The surface covered by the binder ran across β-strands, loops and neighboring helices of a bacterial HicB-family protein, a predicted nuclease of the RNase H fold. The binder was a nanobody, with binding loops CDR1, CDR2 and CDR3. Every structure and outcome here was computed, not measured in a laboratory.

Target sequence: MNSYLHYKDYIGSVVFSEDDEVFHGKVIGIKDLLSFEGDSVSALIEDFHDAIDEYLEYCNENGKKPEKPFKGSFNVRIQPDLHRAAALAASASGKTLNAFVEDAIRLNIINTEQQ

Starting nanobody: EVQLVESGGGLVQPGGSLRLSCAASGFYFVDRAMYWVRQAPGKGLEWVATISGDDGSTYYVDSVKGRFTISRDNAKKSLYLQMNSLRAEDTAVYYCARIKKGYDYPRPSPDAFKYRGQGTLVTVSS

Co-folded model of the target and the binder:
Amino acid sequence: MNSYLHYKDYIGSVVFSEDDEVFHGKVIGIKDLLSFEGDSVSALIEDFHDAIDEYLEYCNENGKKPEKPFKGSFNVRIQPDLHRAAALAASASGKTLNAFVEDAIRLNIINTEQQ
Amino acid sequence: EVQLVESGGGLVQPGGSLRLSCAASGFYFVDRAMYWVRQAPGKGLEWVATISGDDGSTYYVDSVKGRFTISRDNAKKSLYLQMNSLRAEDTAVYYCARIKKGYDYPRPSPDAFKYRGQGTLVTVSS
């Protein structure tokens, strides 16, 4: 199921729980746990907005930098010899390492979606 | 809608043990941080323990650290507090609680415990 909510650059998942008779979800793409729920679509969306607003307020009040999902920049840790091979391959192809890695990620996503 | 029902309290001698239980319904239990709070006679609410939603991290007030263990069973929508080495100052009504907010607060303020059950009395006396 690929239904998502969007608010202030955050993305929230949506799942229905028959046992609990609620819709519920979490903000994805960050490590902090922000959850929300509602017994109707309107209540769910309102709680999603409230959870994010309250999170941002909590962060401000406590000197915590709020996490932001999917900025297009992230850290990875890979094997040193793979790192070297990627750098050399990028150079041989006339690309920056960033461009090479982005192309590799794009290709892998396309292959996954087509399978 | 939200219901929390505590049980397992009773009279126990100092040094004894009790296990409190809490049955939860009306909300998605798995993702919610859950709390034990207590109220001693003539006192306000005191936060005792927290168990986080997703990762199960636990936190305790200093006075119970090493003696109390909070745990949860998500399949049964149940919260537990194992209380060992009980002392007279542990005498209180114990409440299972959650807060309204969607972010897991390890140690929320006393005013945050709006959703709690009827409580279960623990008396530690000779």

Residues were numbered sequentially along each chain, not by an antibody scheme.

## Mutant 1: position 105

With Y to V at position 105, predicted affinity seemed about the same as at the start. Neither design could be placed reliably on the target, leaving no contacts to compare, and this CDR3 mutation was not kept.

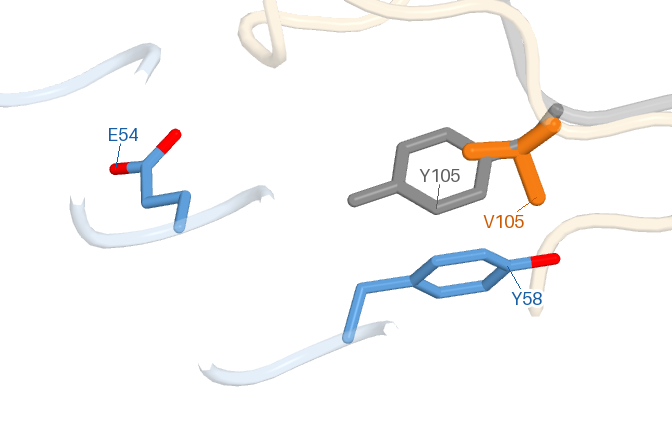
Y to V at position 105, with the old side chain gray, the new one orange, and target E54 and Y58 blue. In every panel, a dashed line is a polar contact in that particular model; the text follows the consensus of the predictions, so the two can differ.

## Mutant 2: positions 31, 53 and 101

For D to Y at position 31, G to A at position 53 and K to L at position 101, the computed verdict was improved binding. A defined pose emerged. In CDR1, Y31 lay against target G25, K26, L33 and S35; in CDR2, A53 grazed target L33; and in CDR3, L101 rested on target E54. Added nonpolar surface may have helped seat the loops, though no mutation could be credited alone. This became the best design so far.

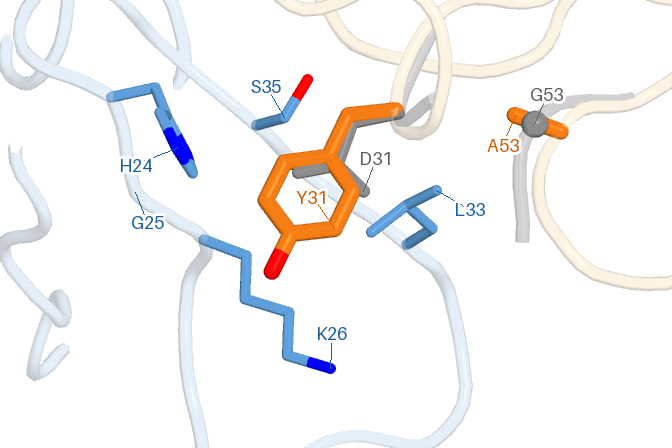
D to Y at position 31 and G to A at position 53, with target K26, L33 and S35.

## Mutant 3: position 28

Y to H at position 28 weakened predicted binding. Histidine preserved this CDR1 residue's packing against target H24 and its backbone hydrogen bond to target E37. However, binder Y103 lost its hydrogen bond to target D32, suggesting an indirect cost.

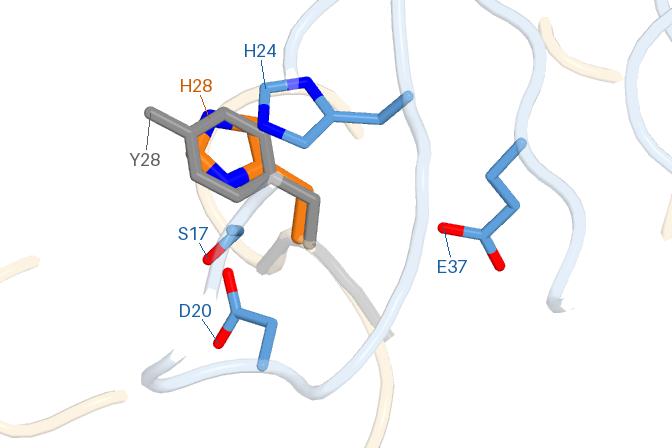
Y to H at position 28, with target H24 and E37.

## Mutant 4: position 103

Carrying Y to N at position 103, the binder was impaired in modelled binding. The tyrosine had hydrogen-bonded to target D32 and nestled among target L34, Y55 and Y58. With asparagine no reliable pose remained, probably because a small amide could not fill that largely hydrophobic site.

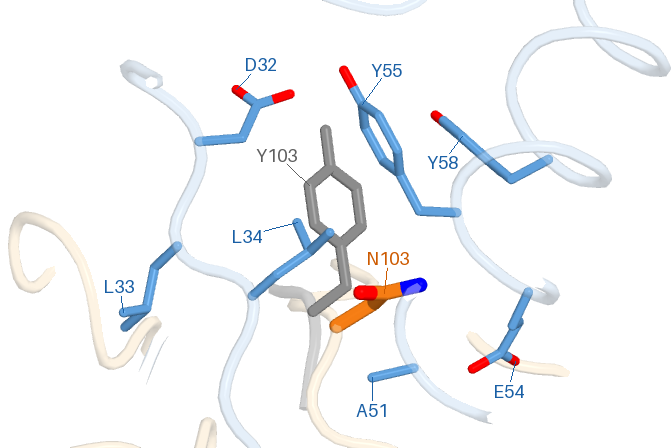
Y to N at position 103, with target D32, L34, Y55 and Y58.

## Mutant 5: positions 28, 103 and 105

When Y to H at position 28, Y to V at position 103 and Y to W at position 105 were applied, predicted binding went down. The tyrosines had touched target residues including H24, D32 and Y58, but the mutant had no dependable placement. The histidine had already hurt alone; the other effects could not be separated.

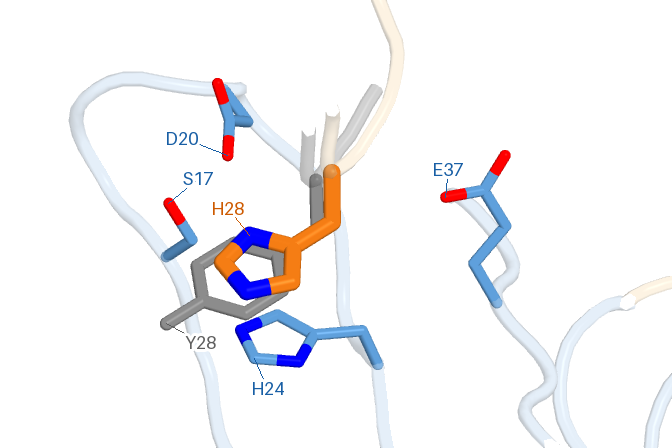
Y to H at position 28, with target D20, H24 and E37.

## Mutant 6: position 26

With G to K at position 26, computed affinity appeared higher than in the best design so far. Glycine had only brushed target D20 and V22, whereas lysine formed a salt bridge with target E21. A long, positive side chain plausibly suited this acidic stretch, and the mutation was carried forward.

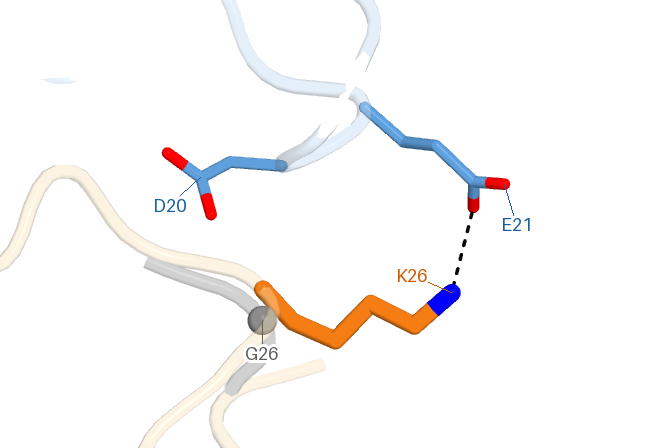
G to K at position 26, with target D20 and E21.

## Mutant 7: position 105

For Y to V at position 105, now on the updated design, the verdict was greatly improved predicted binding. Valine still leaned on target Y58, while binder K100 gained a salt bridge to target E54. Perhaps the smaller side chain let CDR3 settle better. The mutation was kept, and it showed how a change that did little in a poorly placed binder could matter once an interface existed.

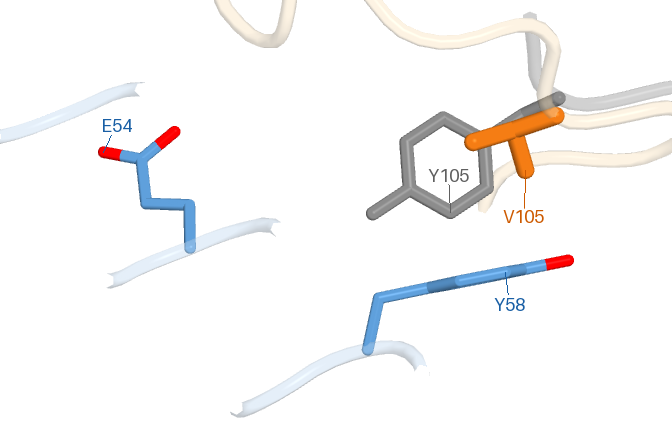
Y to V at position 105, with target E54 and Y58.

## Mutant 8: positions 28, 54 and 101

Together, Y to T at position 28, D to I at position 54 and L to G at position 101 sharply weakened modelled binding. T28 added a hydrogen bond to target E37, and I54 stayed against target L33 but lost the hydrogen bond to its backbone. G101 traded leucine's packing on target A51 and E54 for a backbone hydrogen bond to the latter. Binder K100 also lost its salt bridge to target D47. The losses apparently outweighed the gains, with no single cause isolated.

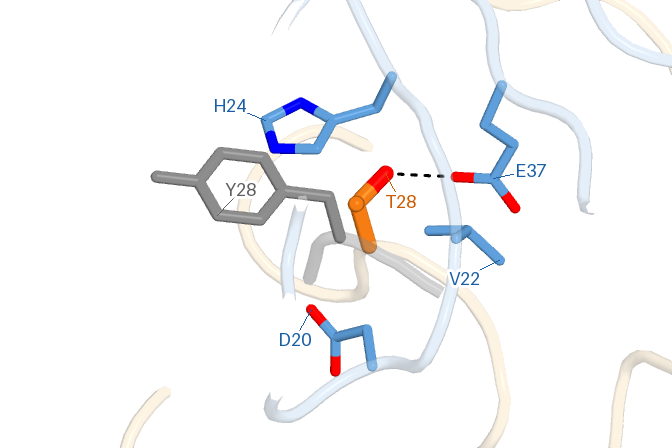
Y to T at position 28, with target D20, H24 and E37.

## Mutant 9: position 101

Carrying L to N at position 101, the binder was severely impaired in predicted binding. Asparagine hydrogen-bonded to target E54 but gave up leucine's packing there and on target A51, and binder Y103 lost its hold on target D32. Despite the nearby acid, this position seemed to need nonpolar bulk.

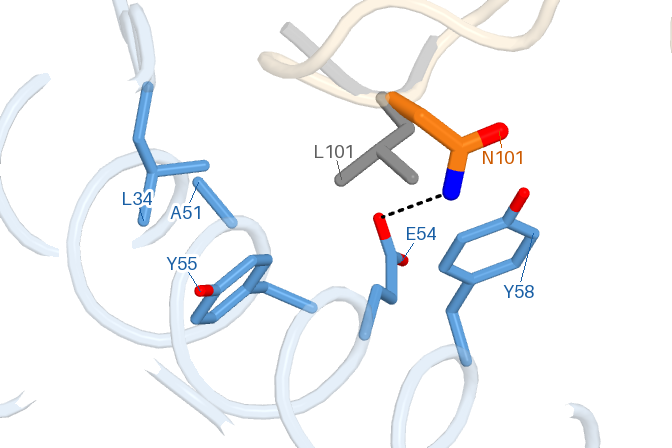
L to N at position 101, with target A51 and E54.

## Mutant 10: position 54

When D to G at position 54 was applied, expected binding stayed roughly flat. Glycine removed a negative charge near target D32, but also a hydrogen bond to the backbone of target L33 and most contact with that residue. The effects may have cancelled, and the aspartate was retained.

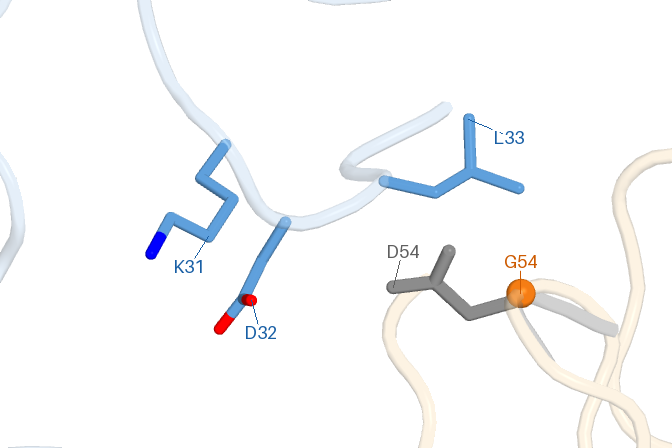
D to G at position 54, with target D32 and L33.

## Mutant 11: position 106

With P to W at position 106, predicted affinity looked far lower. Proline had skimmed target Y58; tryptophan found no stable contact, and binder L101 slipped off target A51. Proline's rigidity may have been shaping CDR3.

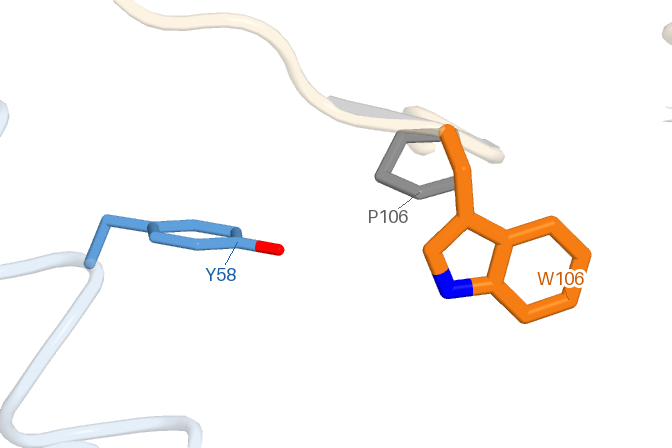
P to W at position 106, with target Y58.

## Mutant 12: positions 28, 103 and 105

For Y to F at positions 28 and 103 with V to F at position 105, the computed verdict was much worse binding. F28 and F105 kept the earlier contacts, but F103, lacking a hydroxyl, lost the hydrogen bond to target D32. It also left target L34, while binder K100 and L101 lost target E54 and A51, respectively. The missing hydroxyl or renewed bulk at 105 could have contributed.

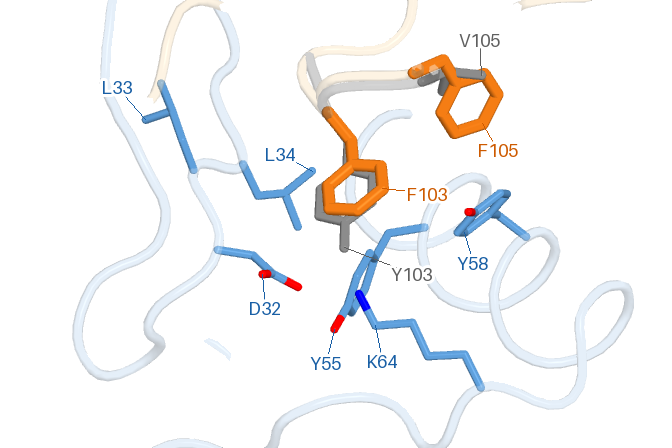
Y to F at position 103 and V to F at position 105, with target D32, L34 and Y58.

## Mutant 13: positions 28, 31 and 100

Combining Y to F at position 28, Y to D at position 31 and K to R at position 100 greatly weakened predicted binding. F28 held its contacts, D31 added a salt bridge to target K26, and R100 preserved those to target D47, D50 and E54. Binder L101 lost target A51, but the contacts did not readily explain so large a drop.

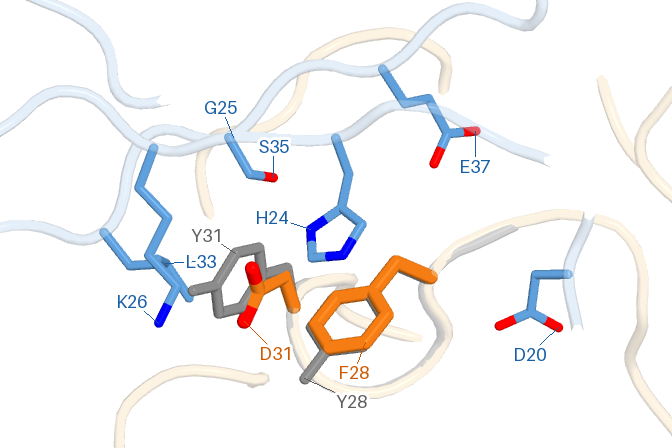
Y to D at position 31 and Y to F at position 28, with target H24, K26 and S35.

## Mutant 14: position 28

Carrying Y to D at position 28, the binder was heavily impaired in modelled binding. Aspartate kept the local contacts and added a hydrogen bond to target H24. Yet binder L101 left target A51, and Y103 lost its hydrogen bond to target D32. A negative charge near target D20 and E37 may have shifted the binder.

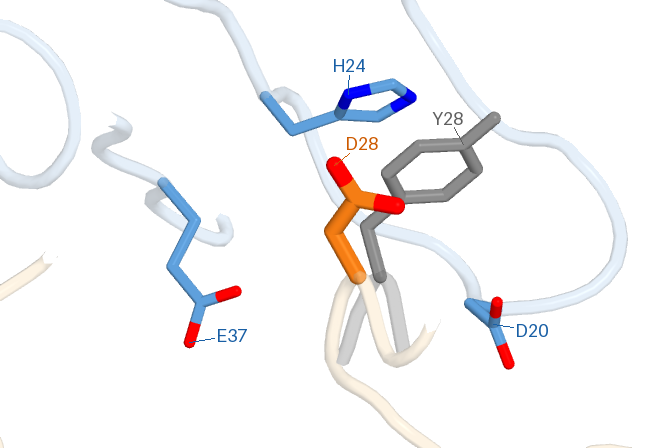
Y to D at position 28, with target D20, H24 and E37.

## Mutant 15: position 101

When L to M at position 101 was applied, predicted binding fell steeply. Unlike leucine, methionine missed target A51 and scarcely reached target E54, and the hydrogen bond from binder Y103 to target D32 disappeared. Hydrophobicity alone seemed insufficient; leucine's branched shape probably mattered.

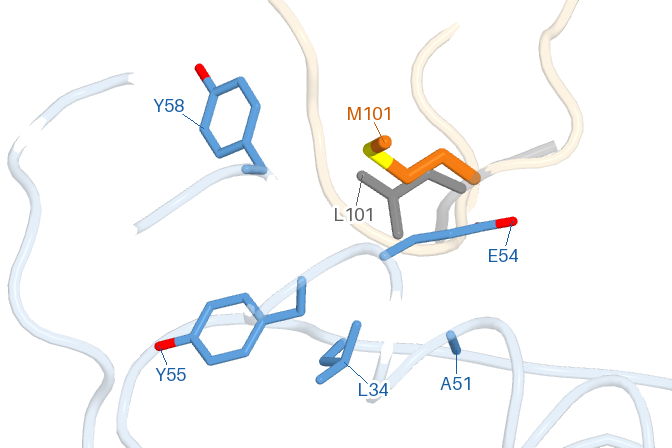
L to M at position 101, with target A51 and E54.

## Mutant 16: position 103

With Y to I at position 103, computed affinity came out far lower. Isoleucine still met target L34, Y55 and Y58 but lost D32, and binder D54 and L101 lost packing on target L33 and A51, respectively. The site appeared to favor both tyrosine's ring and its polar tip.

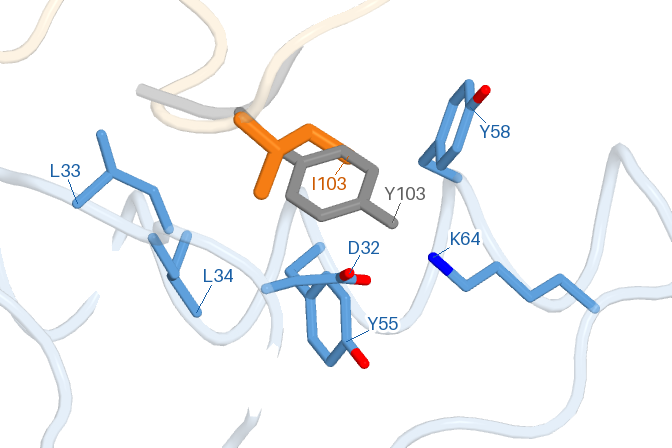
Y to I at position 103, with target D32, L34, Y55 and Y58.

## The final design and the target's preferences

Mutant 7 was the best overall, with a confidently modelled interface and far better predicted binding than the start. It carried G to K at position 26, D to Y at position 31, G to A at position 53, K to L at position 101 and Y to V at position 105.

Final sequence: EVQLVESGGGLVQPGGSLRLSCAASKFYFVYRAMYWVRQAPGKGLEWVATISADDGSTYYVDSVKGRFTISRDNAKKSLYLQMNSLRAEDTAVYYCARIKLGYDVPRPSPDAFKYRGQGTLVTVSS

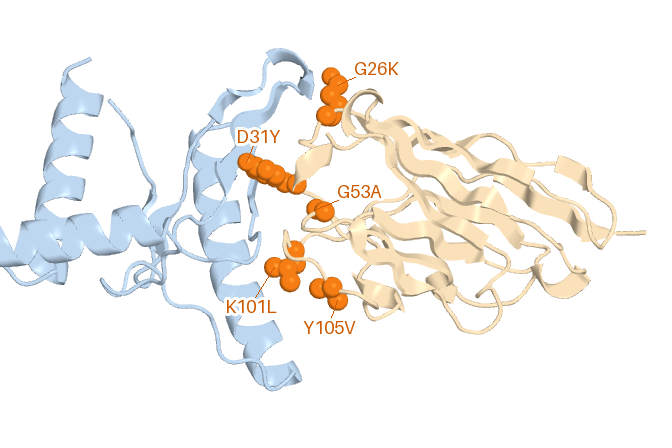
The final complex, with the target pale blue, the binder pale orange, and side chains that differed from the start as orange spheres.

The predictions favored a closely fitted CDR3: leucine at 101 against target A51 and E54, the backbone of G102 hydrogen-bonded to target S35, and tyrosine at 103 spanning target D32, L34, Y55 and Y58. Beside these, they preferred compact valine at 105 and proline at 106. In CDR1, they favored tyrosine at 28 on target H24, accompanied by Y31 across target K26, L33 and S35.

Positive binder side chains met the surrounding target acids: K26 paired with E21, framework K77 with D20, R98 with E37, and K100 with D47, D50 and E54. The predictions argued against histidine or aspartate at 28, aromatic bulk at 105 or 106, and replacing L101 or Y103, even when a replacement offered a new hydrogen bond.